Mutating an antibody Fv against the sulfur carrier protein ThiS

A glutamate on one strand of ThiS, a sulfur carrier protein from Bacilli, faces an unusually charged part of this antibody, where arginines pair with it and an aspartate sits close by. Around it lie other acidic residues, exposed valines and a short asparagine-glycine loop. All structures and mutation effects described here come from computation, and none was measured in an experiment.

The target sequence is: MKLIINGAEREVDGVQTIADVVAHFGLAGKPLVVEADGAVLTAEQWETADVHANMQIELVHFVGGG

The starting Fv is: VH: EVQLVESGGGLVQPGGSLRLSCAASGFNFKYRSLNWVRQAPGKGLEWVGQIRNSLTSYTTHYAESVKGRFTISRDDSKNSLYLQMNSLKTEDTAVYYCARWNELFSVLDYWGQGTTVTVSS VL: DIVMTQTPLSLSVTPGQPASISCKSSQSLVDSDGNTLLNWVLQKPGQSPQRLIYEASDRFSGVPDRFSGSGSGTDFTLKISRVEAEDVGVYYCMQSLGPPTFGQGTKLEIK

The predicted pose of the binder on its target:
């Protein structure tokens, strides 16, 4: 599936939800804000929010923990 | 659509002060780190500094050339980034851009159109 | 600060011919996770900078595939396989391993 991740086109296979995308980038359990098509999603919404081809996703990973 | 619009540039004498603004739209401003980058006439790009987001306690970082003279701040309720410039020198003459940090790839992904600061006697 | 050195500083190319721009860093740009924190931006005449390449070799959306980046460690190259008139401008490399620093820029012109 082709997704637009932080402004870059990425072919990402085996993903159905936003949670799957987060896991694909190795960001599960890390300090992260996810935006999908301009809307901020809560962590609960990641599990049920379906991805679509050419969906625009922003993964805002920040190093906040010490 | 992501937009960044700088303002507040102008002519100022050496030793003077000036405050630049950057109005942001099209993204969730409070979760993004923002940067100032400048370009002296006919010269290359120079990073000036960064302010991080609400989730990283708004920490600021500055290029050595501006430390102690420039202060970056933001107002998330107004989607605005600021650059307070004090003790200005002729070498601070430049177009000043605001730019959004791409947290995933560690790049500057969207840039404003710039505002011109001229420091001259 | 990490010093970024670009060569050449100016390049004049016949349309349809290739172009190559070198960028060298004063230290390795590979982070602890193995990512190379080198990117390229283009500033077209009269415009603000725009993103091209991240992580040394990967294009942002909308960047034509005639642009390719390569290199690792301290030595990087941006190539344009067939220069077009719209490619005119100044190309900068930037590192983000430390506080961001840019190369001097390479002005690309059509001859």
């Amino acid at each position: 599936m082709k997704l637009i991740i932080n402004g870059a086109e990425r072919e990402v296979d085996g993903v159905q939800t936003i949670a799957d995308v987060v896991a694909h980038f190795g960001l599960a359990g890390k300090p992260l804000v996810v935006e999908a098509d301009g809307a901020v999603l809560t962590a609960e919404q990641w599990e049920t929010a379906d991805v679509h081809a050419n969906m625009q996703i922003e993964l805002v990973h920040f190093v906040g923990g010490g | 659509e992501v937009q960044l619009v700088e303002s507040g540039g102008g002519l100022v004498q050496p030793g003077g002060s000036l405050r630049l603004s950057c109005a942001a739209s099209g993204f969730n401003f409070k979760y993004r780190s923002l940067n100032w980058v400048r370009q002296a006439p006919g010269k290359g790009l120079e990073w000036v500094g960064q302010i991080r987001n609400s989730l990283t306690s708004y920490t600021t970082h500055y290029a050595e050339s501006v430390k102690g003279r420039f202060t970056i701040s933001r107002d998330d309720s107004k989607n605005s980034l600021y650059l307070q410039m004090n003790s200005l020198k002729t070498e601070d003459t430049a177009v000043y851009y605001c730019a959004r940090w791409n947290e995933l790839f560690s790049v500057l992904d969207y840039w404003g159109q710039g505002t011109t600061v001229t420091v001259s006697s | 600060d990490i010093v970024m050195t670009q060569t050449p500083l100016s390049l004049s190319v016949t349309p349809g011919q290739p172009a190559s721009i070198s960028c060298k860093s004063s230290q390795s740009l590979v982070d602890s996770d193995g990512n190379t924190l080198l990117n390229w931006v283009l500033q077209k005449p009269g415009q603000s900078p725009q993103r091209l390449i991240y992580e040394a070799s990967d294009r942002f959306s909308g960047v034509p595939d005639r642009f390719s980046g390569s290199g690792s460690g301290t030595d990087f190259t941006l190539k344009i396989s067939r220069v077009e008139a719209e490619d005119v401008g100044v190309y900068y490399c930037m590192q983000s391993l430390g506080p961001p620093t840019f190369g001097q820029g390479t002005k690309l012109e059509i001859k």

Numbering runs sequentially along each chain. Antibody residues carry the prefix VH or VL, and residues without one belong to the target. That glutamate is E58, and its salt bridges are with VH R32 and VH R100. CDR-H1 also covers V33, E35 and V40, CDR-H2 rests on F62, and CDR-H3 and VL meet the stretch from N6 to A8. Each mutant is compared with its parent, the best design up to that point.

VH R52Q replaces a CDR-H2 arginine that only grazes V63. Predicted affinity is higher, and this mutant becomes the parent. The glutamine brushes V63 and G66, while the contacts of VH N28 with V40 and VH E103 with V60 drop away. These changes do not readily explain the gain.

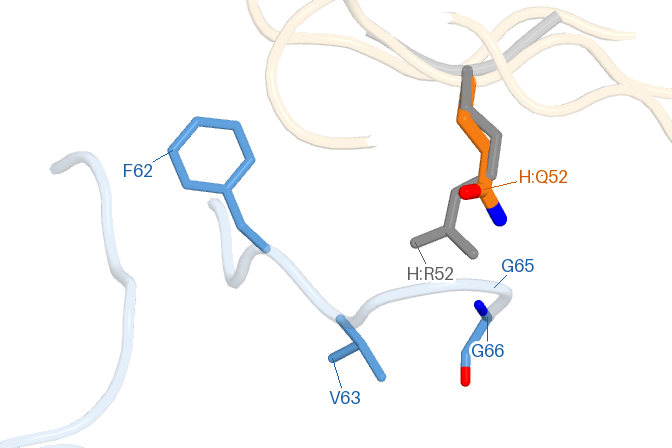
VH R52Q is shown with the old side chain in gray, the new one in orange, and target residues F62, V63, G65 and G66 in blue. The close-ups each come from a single predicted structure, whose polar contacts are dashed; the text counts only contacts that most of the models share.

In CDR-H1, VH Y31M changes a tyrosine that lies against V33, V40 and F62. The mutation is predicted to diminish binding greatly, so the tyrosine stays. Methionine reaches only V33, although VH E103 regains V60. A broad ring probably spans this hydrophobic patch in a way that a narrow, flexible chain cannot.

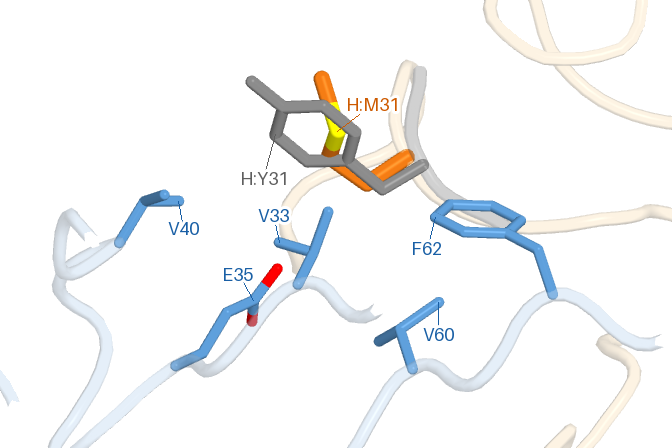
VH Y31M is shown with target residues V33, E35, V40, V60 and F62.

VH N28H, in the same loop, alters an asparagine that rests against E35 and hydrogen bonds to it. The predicted effect is positive, and the mutation is carried forward. Histidine lies against both E35 and V40 and makes its hydrogen bond to the backbone of G38 instead. VH E103 also returns to V60. The likely advantage is a ring that can cover surface while presenting a polar nitrogen to the target's main chain.

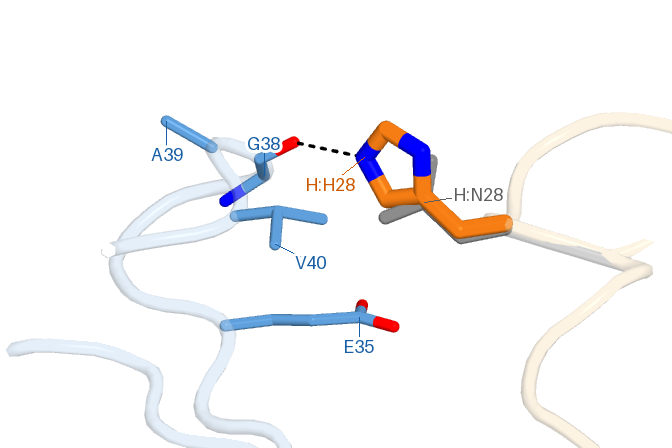
VH N28H appears beside target residues E35, G38, A39 and V40.

VH S57G removes the side chain of a CDR-H2 serine that has no lasting contact with the target. Predicted affinity is essentially unchanged, and the parent is kept. Glycine does not engage the target either, which suggests that this side chain contributes little to the interface.

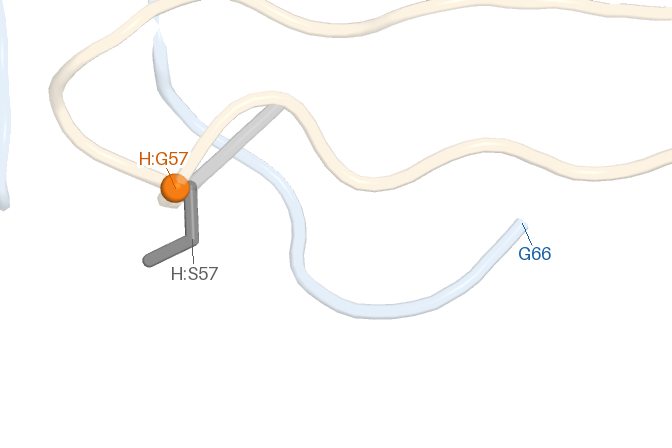
VH S57G is drawn with target residue G66.

Nearby, VH T59Y puts a large aromatic residue in place of a threonine that also lacks a stable target contact. The predicted effect is neutral, so the mutation is not adopted. Tyrosine does reach G65, in the target's glycine-rich tail. Touching such a small and probably mobile residue may be worth little, and a new contact need not mean a better design.

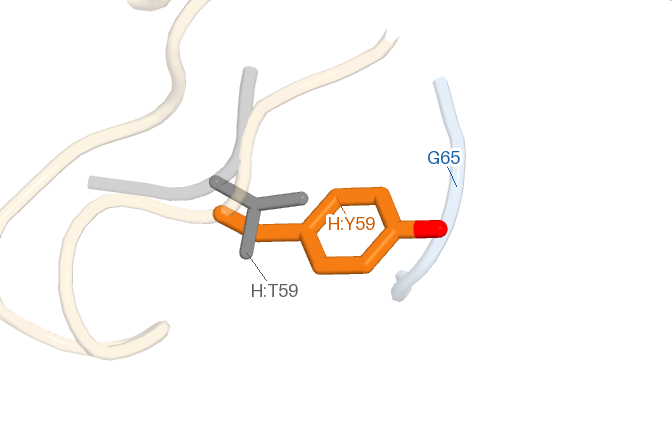
VH T59Y is drawn with target residue G65.

VL F60T changes a CDR-L2 phenylalanine that sits against G7. Predicted affinity is much lower, and the parent stands. Threonine hardly reaches G7, VL Y54 loses A8, and VH T56 loses F62. New interactions with R10, a contact from VH F105 and a salt bridge from VL D58, do not compensate. Glycine leaves its backbone exposed, and a flat ring probably covers that surface better than a short, branched side chain.

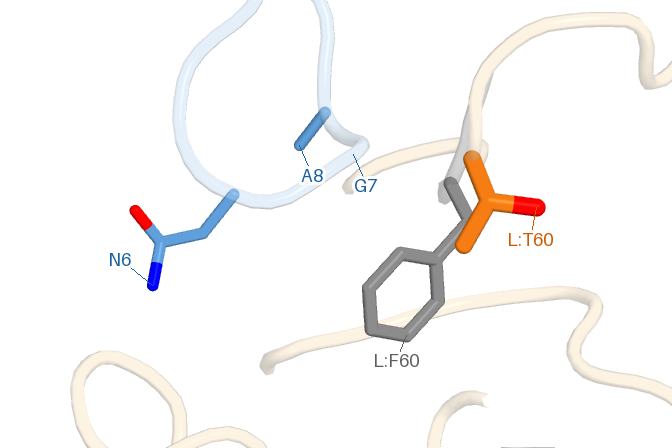
VL F60T is shown with target residues N6, G7 and A8.

In CDR-H3, VH E103G strips away a glutamate side chain that leans on V60. This is predicted to diminish binding, and the glutamate is retained. The glycine forms a main-chain hydrogen bond with G66, while VH S33 hydrogen bonds to the backbone of G65 and VH Q52 rests against that residue. Contacts with the tail seem a poor trade for covering V60, and glycine may also loosen the antibody loop.

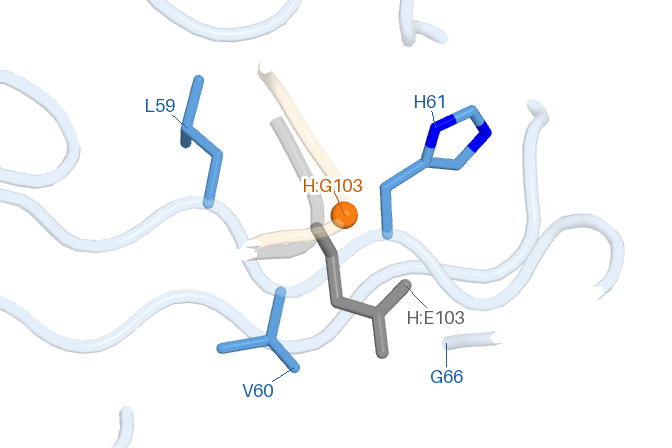
VH E103G appears with target residues L59, V60, H61 and G66.

VH L104Y substitutes tyrosine for the neighboring leucine, which nestles among N6, F25 and L59. The predicted effect is strongly negative, leaving the parent in place. The mutant cannot be modelled in a reliable binding position, so its contacts are unknown. One plausible reading is that the space suited to leucine cannot take a longer, rigid ring with a polar tip.

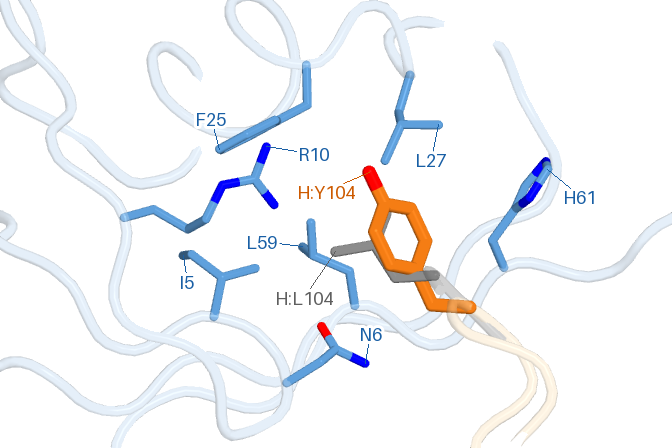
VH L104Y is shown among target residues including N6, F25, L27 and L59.

VL S61R changes a CDR-L2 serine whose backbone hydrogen bonds to the backbone of G7. The mutation is predicted to boost binding and joins the parent. Arginine preserves that bond, lies along I4 and E9, and forms a salt bridge with E9. The gain probably draws on both parts of the side chain, with the aliphatic stem covering strand surface and the charged tip meeting the acid.

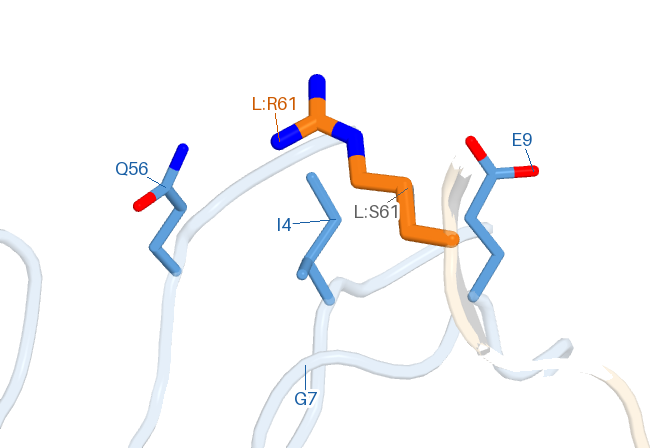
VL S61R appears beside target residues I4, G7, E9 and Q56.

VH H28N restores the original asparagine in place of the histidine that touches E35 and V40 and bonds to the G38 backbone. Predicted affinity is lower, so histidine remains. Asparagine recovers its hydrogen bond to E35 and touches both E35 and V40, but it lacks the bond to G38. Since V40 is contacted either way, the G38 bond or the fit of the ring is the likelier source of histidine's advantage.

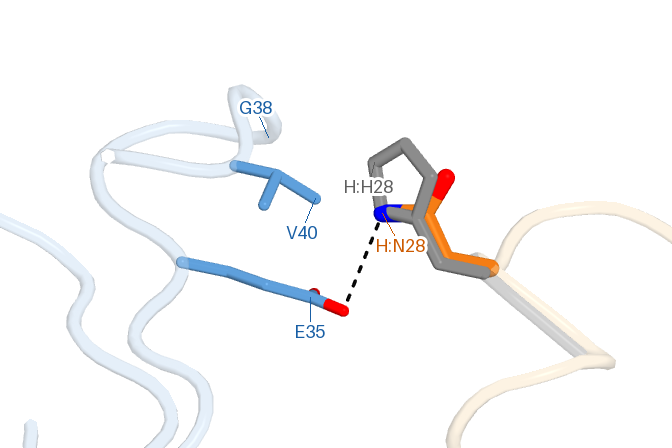
VH H28N is drawn with target residues E35, G38 and V40.

VL F60L exchanges the phenylalanine over G7 for another hydrophobic residue. Binding is predicted to diminish sharply, and the mutation is dropped. Leucine only skims N6 and G7, and elsewhere the salt bridge from VH R100 to E58 is lost. Taken with the threonine mutant, this suggests that hydrophobicity alone is insufficient and that the size and flatness of the ring matter.

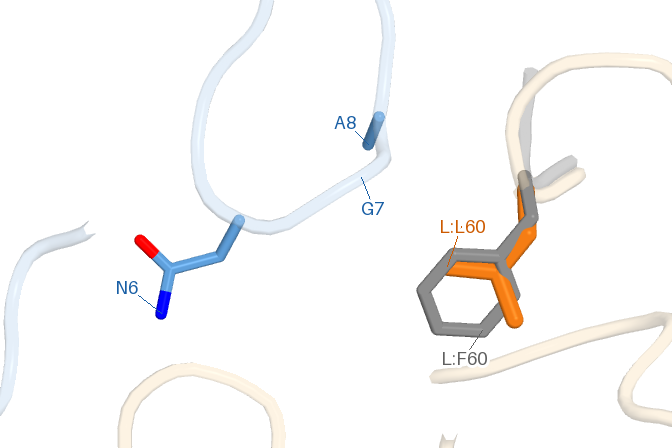
VL F60L is shown with target residues N6, G7 and A8.

VH N102Y replaces a CDR-H3 asparagine that hydrogen bonds to both the side chain and the backbone of N6. Predicted affinity is far lower, and the parent is unchanged. No dependable model of the complex emerges, so new contacts cannot explain the result. A small amide can both donate and accept hydrogen bonds at close range, and tyrosine presumably cannot reproduce that geometry.

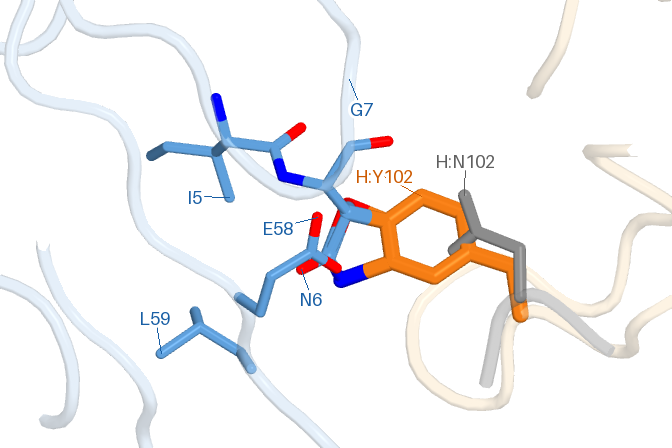
VH N102Y appears with target residues I5, N6, G7, E58 and L59.

Back in CDR-H1, VH R32M removes the charge from a residue that forms a salt bridge with E58 and lies against V60. The predicted effect is large and negative, so arginine is kept. Methionine still touches V60 but cannot pair with E58. Elsewhere, VH N53 gains F62 and VH E103 loses V60. Because the residue's own hydrophobic contact survives, the missing charge is the most likely cause.

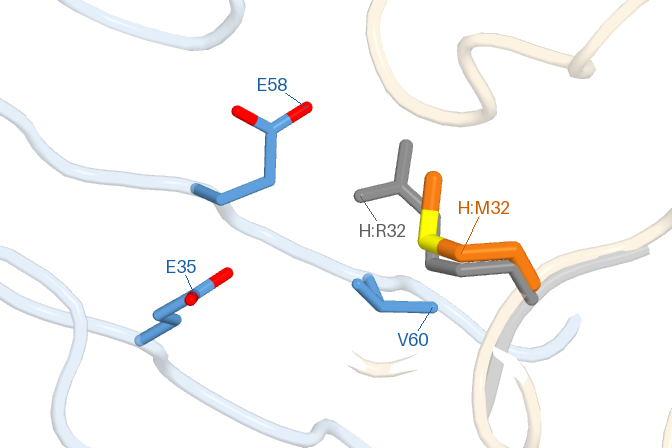
VH R32M is drawn with target residues E35, E58 and V60.

VH R100Y changes the CDR-H3 arginine that also pairs with E58. Predicted affinity is much lower than that of the parent, which is retained. Tyrosine finds no consistent partner on the target, and a new salt bridge from VH R32 to E35 does not make up the loss. With VH D109 close to E58, the arginine may also serve to offset repulsion between those acids.

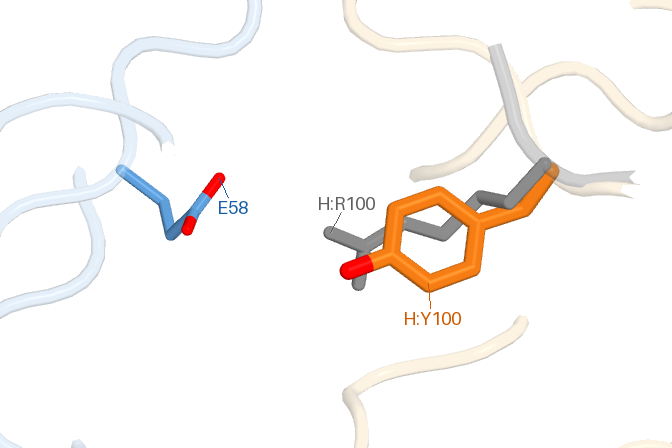
VH R100Y is shown with target residue E58.

VH L104W places tryptophan where leucine meets N6, F25 and L59. It is predicted to diminish binding severely, and leucine stays. The modelled placement is too uncertain for contacts to be read. Tyrosine and tryptophan fare alike here, which points to a limit on size or shape at this hydrophobic spot.

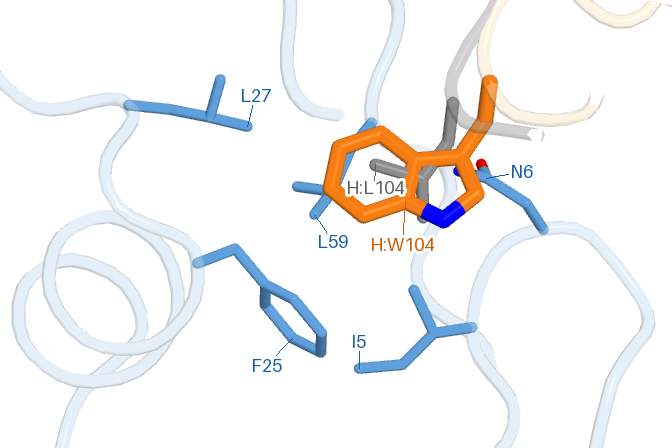
VH L104W appears among target residues I5, N6, F25, L27 and L59.

VL R61G removes the arginine side chain that runs along I4 and pairs with E9. The predicted effect is negative, and the parent keeps its arginine. Glycine holds only the main-chain hydrogen bond with G7. Serine, arginine and glycine all make that bond, so arginine's advantage most likely comes from its side-chain contacts.

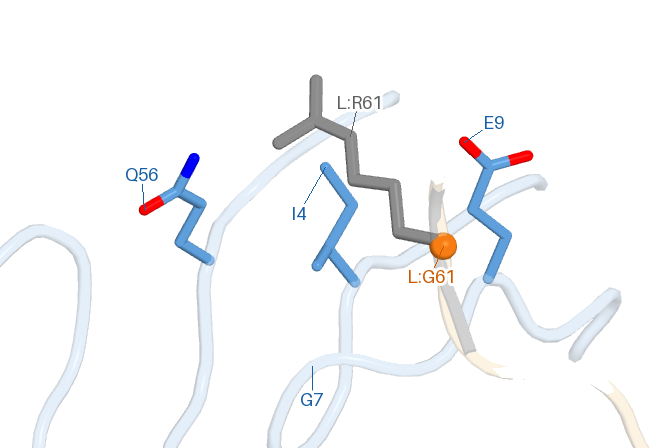
VL R61G is drawn with target residues I4, G7, E9 and Q56.

The best design overall carries VH N28H/R52Q and VL S61R. Its predicted affinity is much higher than that of the starting Fv, and its interface is modelled with confidence.

Its sequence is: VH: EVQLVESGGGLVQPGGSLRLSCAASGFHFKYRSLNWVRQAPGKGLEWVGQIQNSLTSYTTHYAESVKGRFTISRDDSKNSLYLQMNSLKTEDTAVYYCARWNELFSVLDYWGQGTTVTVSS VL: DIVMTQTPLSLSVTPGQPASISCKSSQSLVDSDGNTLLNWVLQKPGQSPQRLIYEASDRFRGVPDRFSGSGSGTDFTLKISRVEAEDVGVYYCMQSLGPPTFGQGTKLEIK

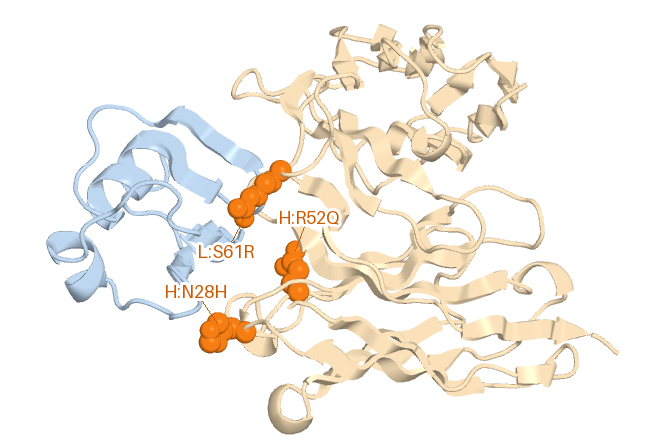
The whole final complex is shown with the target in pale blue, the Fv in pale orange, and the side chains that differ from the start as orange spheres.

The predictions favor a binder that meets the acidic strands of ThiS with arginines, VH R32 and VH R100 at E58 and VL R61 at E9. Around the N6 and G7 loop they favor closely matched shapes: a small amide at VH 102 to hydrogen bond with N6, leucine at VH 104 against F25 and L59, and phenylalanine at VL 60 over G7. On the surface around V33 and V40 they prefer rings, with tyrosine at VH 31 and histidine at VH 28, where it reaches the G38 backbone. Glutamate is preferred to glycine at VH 103, beside V60, and glutamine to arginine at VH 52, though the reason for the latter is unclear.

The changes to avoid, by these predictions, are neutralizing the partners of E58, putting bulky aromatics at VH 102 or VH 104, and trading the rings at VH 31 or VL 60 for smaller side chains. Reaching for the target's glycine tail from VH 59 brings no predicted benefit.